Designing a minibinder against a Cohnella beta-helix protein

A tryptophan in a loop marks one edge of a binding site built from short strands and glycine-rich turns. The target is a right-handed parallel beta-helix repeat-containing protein from Cohnella rhizosphaerae, possibly a single domain of it, and the binder has 67 residues. All structures and binding effects here, however believable, are computed rather than measured.

Target sequence: MTHDVTIAGNDVGYDSKARGISVVGGEDVTIEGNSIQRTEMAGIYISVEKEWETADTKNITVQNNTIEHTGMRKSSDHPNILVYASHGKLDDITFEANTIKNAVNDGIGVWGDGDLGNIYFSKNVLSDSSKSPTNFKGGNIHLEGNTGF

Starting binder: MKYGIEIFAYSPDVLEIKIFDDDGNTVLIQVFSDGKVEVDQKAKDPEAFKVVLEKDENGKLTITVKN

Predicted structure:
């Protein structure tokens, strides 16, 4: 059942109309050592959207990435990192040692009407968000050793 | 490099990774629970993406995109 896939060392964005790196349903994925900048939507998007009949989202690790200046689309409120659940379940999501800076909106957002379980943020460095550093509207949020939250 | 990476699953048996740009070029990678990997590239420019797949001694698959 585990796929154990790692998305590593990518240089993403550069005025892309898309999100940077996203998970929309699935499990056992690691996103590490990527540089994400200047995307119209969120730089990192971890979600479940049952409207598209995706699987639930579980065991996602996002570590040692740099996310800078994303969410540029004026009609969007996307943060640099968005965790979003729509009519599905999302659990065991970990963000560790990421650099999250210069967001056009909030630095990090967690919201949606789905089942938002455990979400861990540790050792991340957040700075210079244009709106709030964080906007946690749901989920069981665990914080340890972060800067700028 | 104007591209994004989307990971998704409709079932526990297949994880799908789609790499795409704003110009209609895509690469779809399917990773099956038995470890099989299939790659389907549809691009107007066959040099739009260069996808590097590396598997370590433990079976961990690492995906890196060069553009």
């Amino acid at each position: 059942m585990t796929h154990d896939v790692t998305i590593a060392g990518n240089d993403v964005g550069y005025d892309s109309k898309a999100r940077g790196i996203s998970v929309v349903g699935g499990e056992d994925v690691t996103i590490e050592g990527n540089s994400i900048q200047r995307t119209e939507m969120a730089g990192i998007y971890i979600s479940v959207e049952k409207e598209w009949e995706t699987a639930d989202t579980k065991n996602i690790t996002v570590q040692n990435n740099t996310i800078e200046h994303t969410g540029m689309r004026k009609s969007s409120d996307h943060p640099n990192i968005l965790v979003y659940a729509s009519h599905g379940k999302l659990d065991d999501i970990t963000f560790e040692a990421n650099t999250i800076k210069n967001a056009v909106n909030d630095g990090i957002g967690v919201w949606g009407d789905g089942d938002l379980g455990n979400i861990y943020f540790s050792k991340n460095v957040l700075s210079d968000s244009s709106k709030s550093p964080t906007n946690f509207k749901g989920g069981n949020i665990h914080l340890e050793g972060n800067t700028g939250f | 490099m104007k591209y994004g990476i989307e990971i998704f699953a409709y079932s526990p048996d297949v994880l799908e990774i789609k790499i795409f740009d704003d110009d209609g070029n895509t690469v779809l990678i399917q990773v099956f629970s038995d470890g099989k990997v299939e790659v389907d590239q549809k691009a107007k420019d066959p040099e739009a993406f260069k996808v590097v797949l590396e598997k370590d001694e433990n079976g961990k698959l690492t995906i890196t995109v060069k553009n």

In the starting model, the binder's first strand pairs with the target's backbone from Gly20 to Gly25, and its sixth strand runs along target Asp4 to Asn10. Each mutant carries one replacement and is compared with the current lead, initially the starting design.

1. Problem: What does D13F do in the loop after the binder's first strand? Solution: It is predicted to impair binding. Binder Asp13 only grazes target His3, and phenylalanine finds no lasting partner. Contacts shift elsewhere, with gains including binder Val14 against target His3 and losses including binder Tyr10 against target Thr54. The replacement may unsettle the loop, and it is dropped.

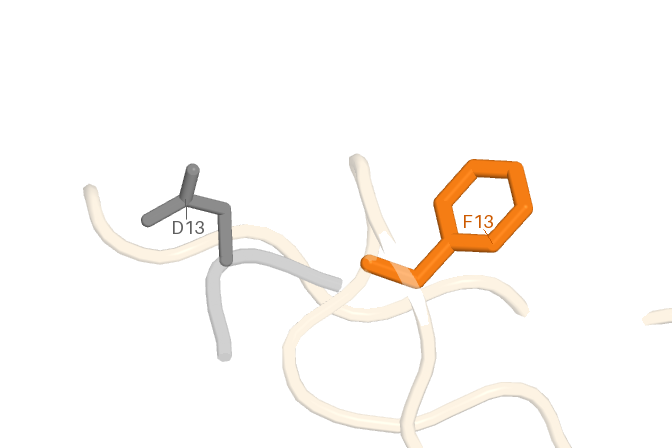
D13F with the old binder overlaid on the new pose, the old side chain gray and the new orange; target residues, blue in these close-ups, are too distant to appear. In every panel, a dashed line is a polar contact in that particular model; the text goes by what most predictions agree on, which may be fewer bonds.

2. Problem: How does I7Y fare in the binder's first strand? Solution: Predicted affinity decreases sharply. Binder Ile7 nestles against target Ile7 and Val23, while its backbone hydrogen-bonds to target Ser22 and Val24. With tyrosine, the complex cannot be modelled reliably, so the new contacts are unknown. A large ring with a polar tip probably fits this aliphatic patch poorly, and isoleucine stays.

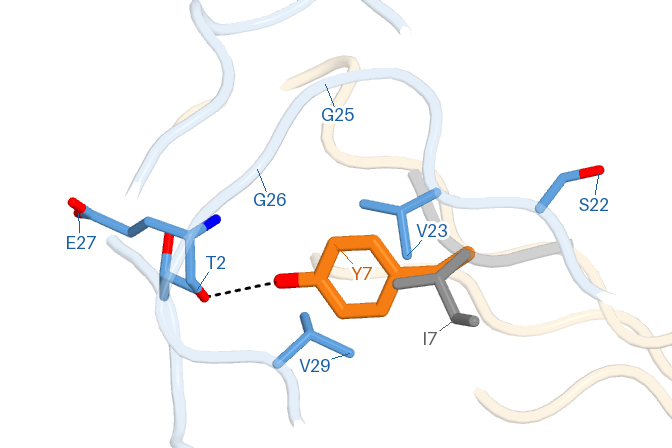
I7Y among target residues including Ser22, Val23 and Val29.

3. Problem: What follows from F8S, one position along that strand? Solution: Predicted binding is essentially unchanged. Binder Phe8 leans on target Val24, whereas serine hydrogen-bonds to that residue's backbone. Binder Glu6 also gains contact with target Ser22 and Val24. The ring appears dispensable, but the current lead stands.

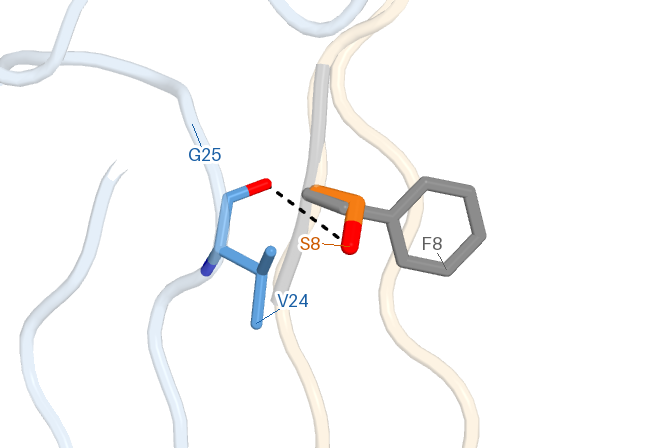
F8S beside target Val24 and Gly25.

4. Problem: How does Y10W affect the binder loop just beyond? Solution: The mutant is predicted to bind more weakly. Binder Tyr10 rests against target Thr54, but tryptophan only skims target Trp52 and Glu53. Binder Ile5 also loses touch with target Ile21. The larger ring seems unable to settle where tyrosine does, and it is not kept.

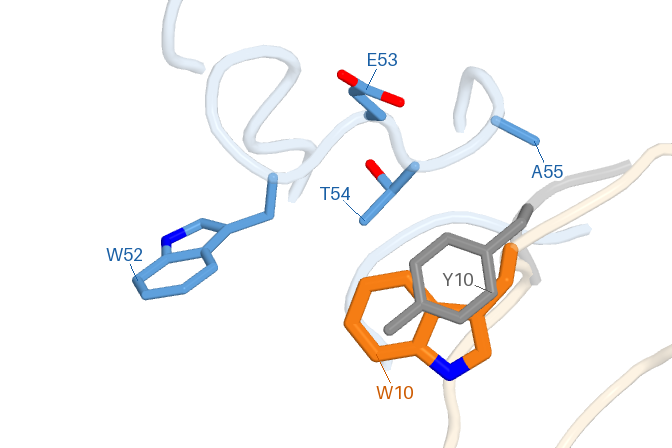
W10 from the Y10W replacement, near target Trp52, Glu53, Thr54 and Ala55.

5. Problem: What is the effect of T62A in the binder's sixth strand? Solution: Predicted affinity decreases. Binder Thr62 lightly brushes target Thr6 and Ala8, and alanine brushes only Thr6, which also loses its contact with binder Lys60. Threonine favors strand geometry more than alanine does, so it may help by supporting the paired strand. It stays in place.

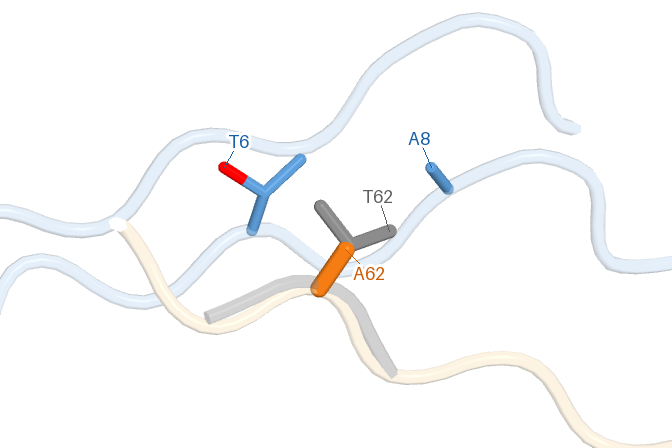
T62A opposite target Thr6 and Ala8.

6. Problem: What happens with L15H in the binder's second strand? Solution: This replacement is predicted to impair binding. Binder Leu15 lies against target His3, Val5 and Val29. Histidine hydrogen-bonds to target His3 and the backbone of target Glu27, but leaves both valines. The new polar contacts, including a salt bridge from binder Glu6 to target Arg19, apparently do not repay the lost hydrophobic packing. Leucine is retained.

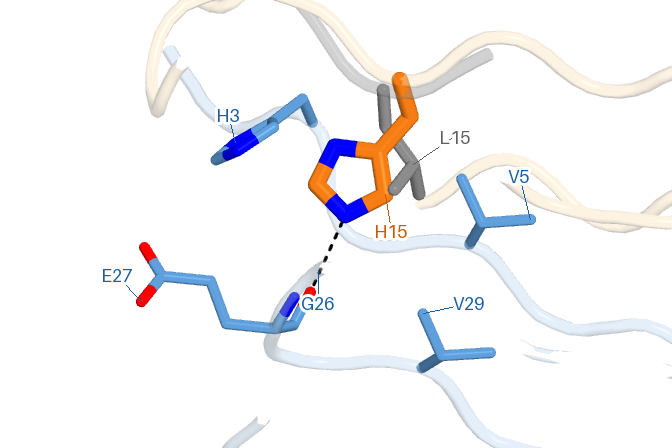
L15H with target His3, Val5, Glu27 and Val29.

7. Problem: How does A9N fare at the end of the binder's first strand? Solution: The mutant is predicted to bind far more weakly. The backbone of binder Ala9 hydrogen-bonds to target Gly25 and Ala55. Asparagine keeps the Ala55 bond, switches the other to target Val24, and presses against target Gly25 and Gly26, while binder Tyr10 loses target Thr54. The longer side chain probably crowds this glycine turn and distorts the pairing, so alanine remains.

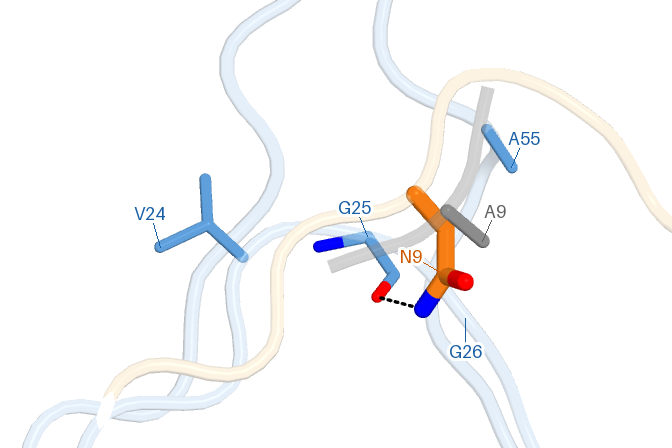
A9N beside target Val24, Gly25, Gly26 and Ala55.

8. Problem: What does M1G do at the binder's N-terminus? Solution: It is predicted to improve binding. Binder Met1 makes only glancing contact with the target loop from Asp11 to Tyr14, whereas glycine forms backbone hydrogen bonds with target Asp11 and Gly13. Binder Lys2 reaches target Ser16 and binder Glu6 forms a salt bridge with target Arg19, though binder Tyr3 stops resting against target Asp11. Glycine's small size and flexibility may let the terminus lie closer to the loop. This mutant becomes the current lead.

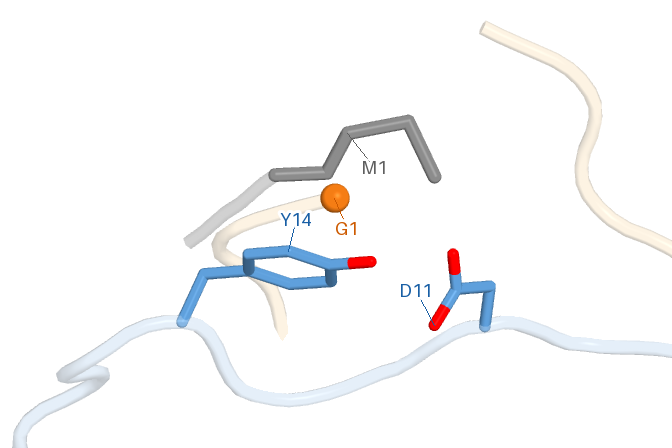
M1G near target Asp11 and Tyr14.

9. Problem: With Gly1 in the binder, what comes of I7V? Solution: Predicted affinity holds about level. Like isoleucine, valine contacts target Ile7 and Val23 and keeps the backbone bonds to target Ser22 and Val24. Set beside the tyrosine result, this suggests that the patch suits compact, branched hydrophobic side chains. The current lead keeps isoleucine.

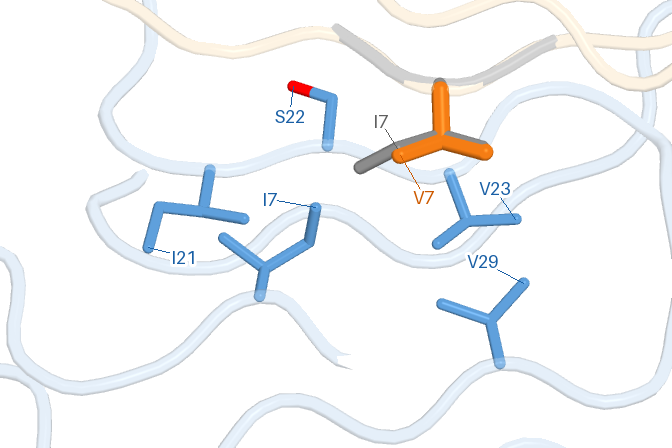
I7V facing target Ile7, Ile21, Ser22, Val23 and Val29.

10. Problem: How does F8K affect the binder's first strand? Solution: There is little change in predicted binding. In the current lead, binder Phe8 only grazes target Val24 and Gly25, while lysine lies along target Val24 and Thr54. Binder Ile17 gains target Val5, and binder Leu15 loses target Val29. As with serine, the position seems tolerant, and the replacement is not adopted.

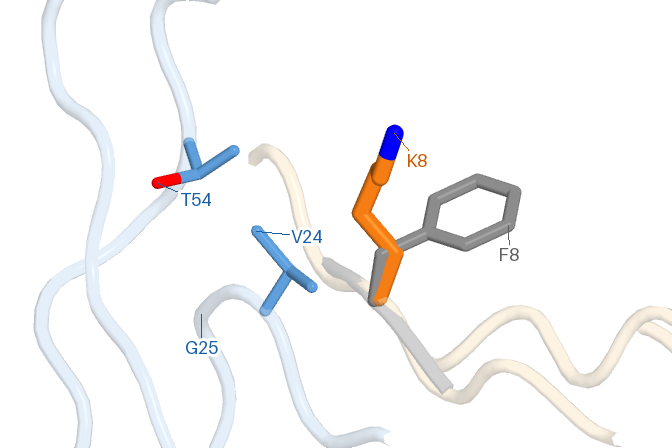
F8K near target Val24, Gly25 and Thr54.

11. Problem: What is the effect of I63V in the binder's sixth strand? Solution: The mutant is predicted to bind about as tightly as the current lead. Binder Ile63 touches target Val5 and Ile7, and the shorter valine reaches only Ile7. Both make backbone hydrogen bonds with target Thr6 and Ala8, which may matter more than the extra carbon. Isoleucine stays.

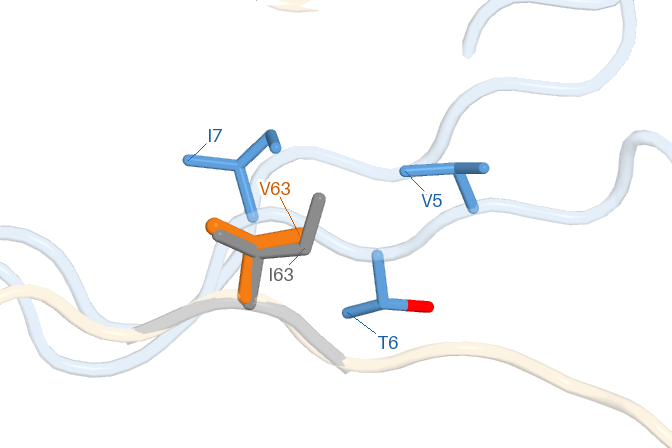
I63V alongside target Val5, Thr6 and Ile7.

12. Problem: What follows from G4N at the start of the binder's first strand? Solution: Predicted affinity increases. Binder Gly4 makes only faint contact with target Val12, Arg19 and Gly20. Asparagine hydrogen-bonds to target Ser16 and the backbone of target Arg19, and sits against Ala18 and Arg19 in the same loop. Its amide can both donate and accept hydrogen bonds, which likely suits this polar surface, and the gain comes despite binder Glu6 losing its salt bridge. The mutant, carrying M1G and G4N, becomes the current lead.

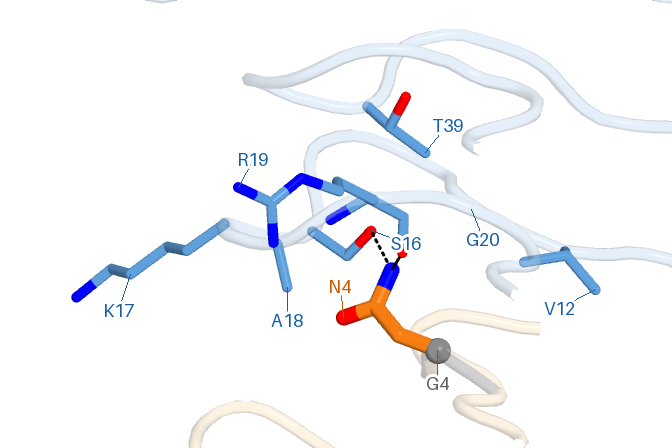
G4N with target residues including Ser16, Ala18, Arg19 and Gly20.

13. Problem: What does D34S do in the loop after the binder's third strand? Solution: Predicted binding stays much the same. Neither aspartate nor serine keeps a contact with the target, so the charge here probably matters little. The replacement is not carried forward.

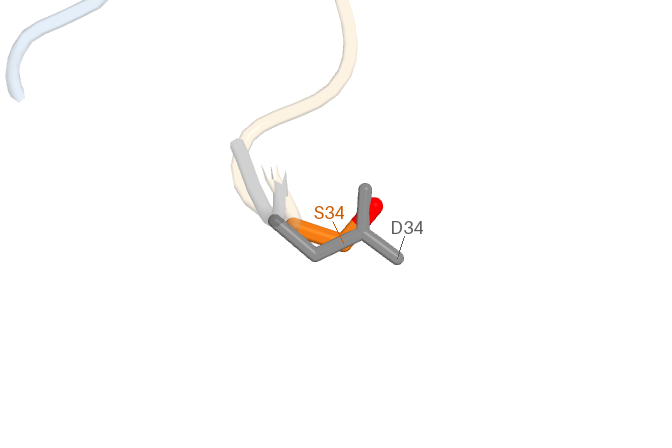
D34S, with no target residue near enough to show.

14. Problem: How does F8K fare now that the binder carries Asn4? Solution: Predicted affinity hardly moves. Binder Phe8 rests on target Val24 in this lead, and lysine again touches target Val24 and Thr54. Its long carbon chain can apparently stand in for the ring without adding a benefit. Phenylalanine remains.

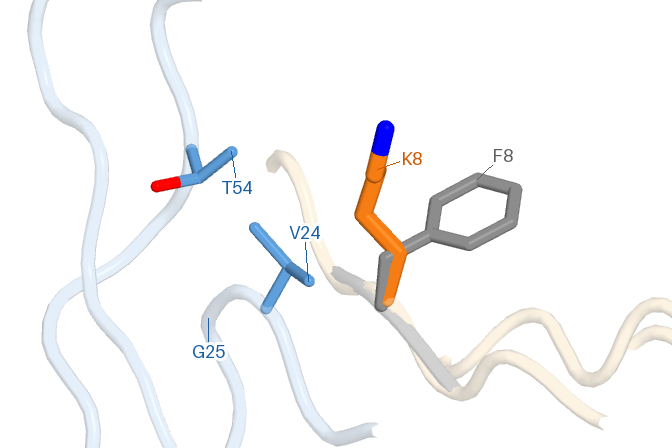
F8K in the Asn4 binder, beside target Val24, Gly25 and Thr54.

15. Problem: What happens with A9S at the end of the binder's first strand? Solution: It is predicted to leave binding about where it was. Serine keeps alanine's backbone bonds to target Gly25 and Ala55. Binder Ile17 gains target Ile7, while binder Phe8 loses target Val24. Together with the asparagine result, this suggests that size matters more here than polarity. The current lead keeps alanine.

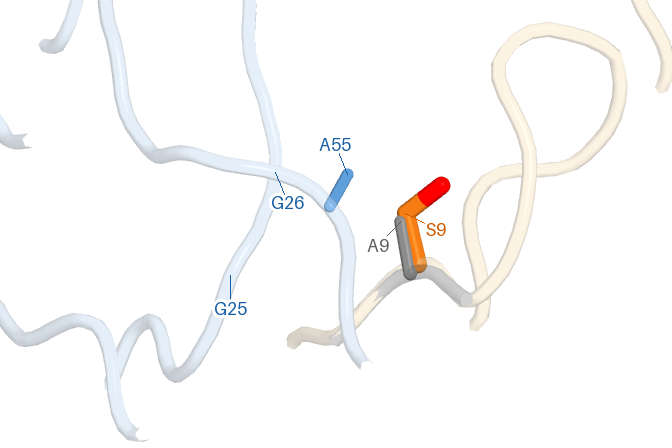
A9S next to target Gly25, Gly26 and Ala55.

16. Problem: What comes of S11D in the loop after the binder's first strand? Solution: No clear change in affinity is predicted. Neither serine nor aspartate holds on to any target residue, so the added charge probably faces solvent. Serine is retained.

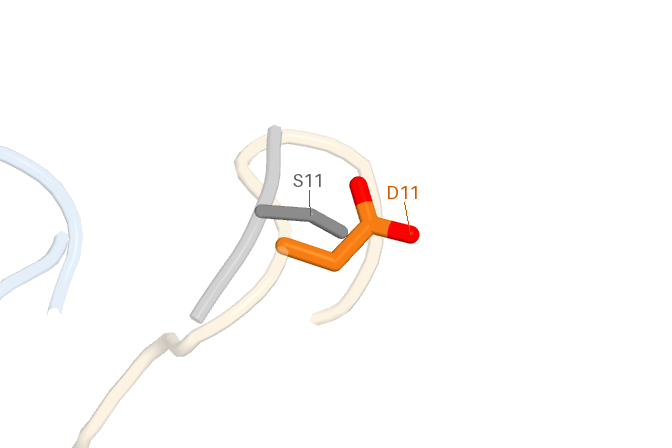
S11D, with no target residue within drawing range.

The best design overall combines M1G and G4N. It is predicted to bind far more tightly than the starting design, and its interface is modelled with confidence.

Final binder: GKYNIEIFAYSPDVLEIKIFDDDGNTVLIQVFSDGKVEVDQKAKDPEAFKVVLEKDENGKLTITVKN

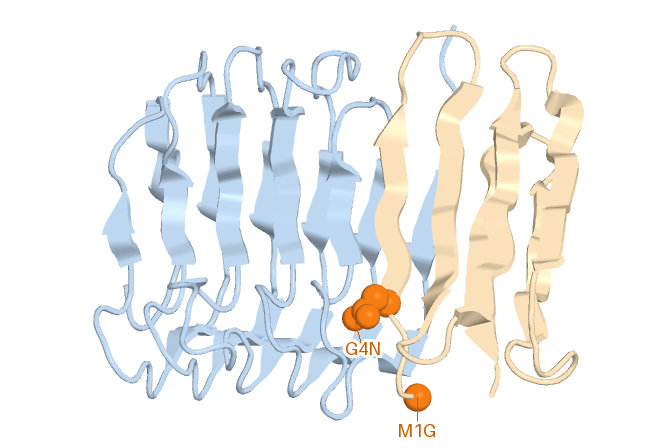
The final complex, with the target pale blue, the binder pale orange and the changed side chains as orange spheres.

For this target, the predictions favor a binder that pairs backbones along two stretches: binder Ile5, Ile7 and Ala9 with target Gly20 to Gly25, and binder Leu61, Ile63 and Val65 with target Asp4 to Asn10. They favor aliphatic side chains over target Val5, Ile7, Val23 and Val29, with isoleucine or valine at binder positions 7 and 63 and leucine at 15. At the N-terminus, glycine at 1 and asparagine at 4 supply hydrogen bonds to the target loop from Asp11 to Arg19. Binder position 9 does best with alanine or serine, 10 with tyrosine and 62 with threonine, while 8, 11 and 34 tolerate the replacements tried.

The predictions argue most strongly against tyrosine at binder position 7 and asparagine at 9. They also disfavor tryptophan at 10, phenylalanine at 13, histidine at 15 and alanine at 62.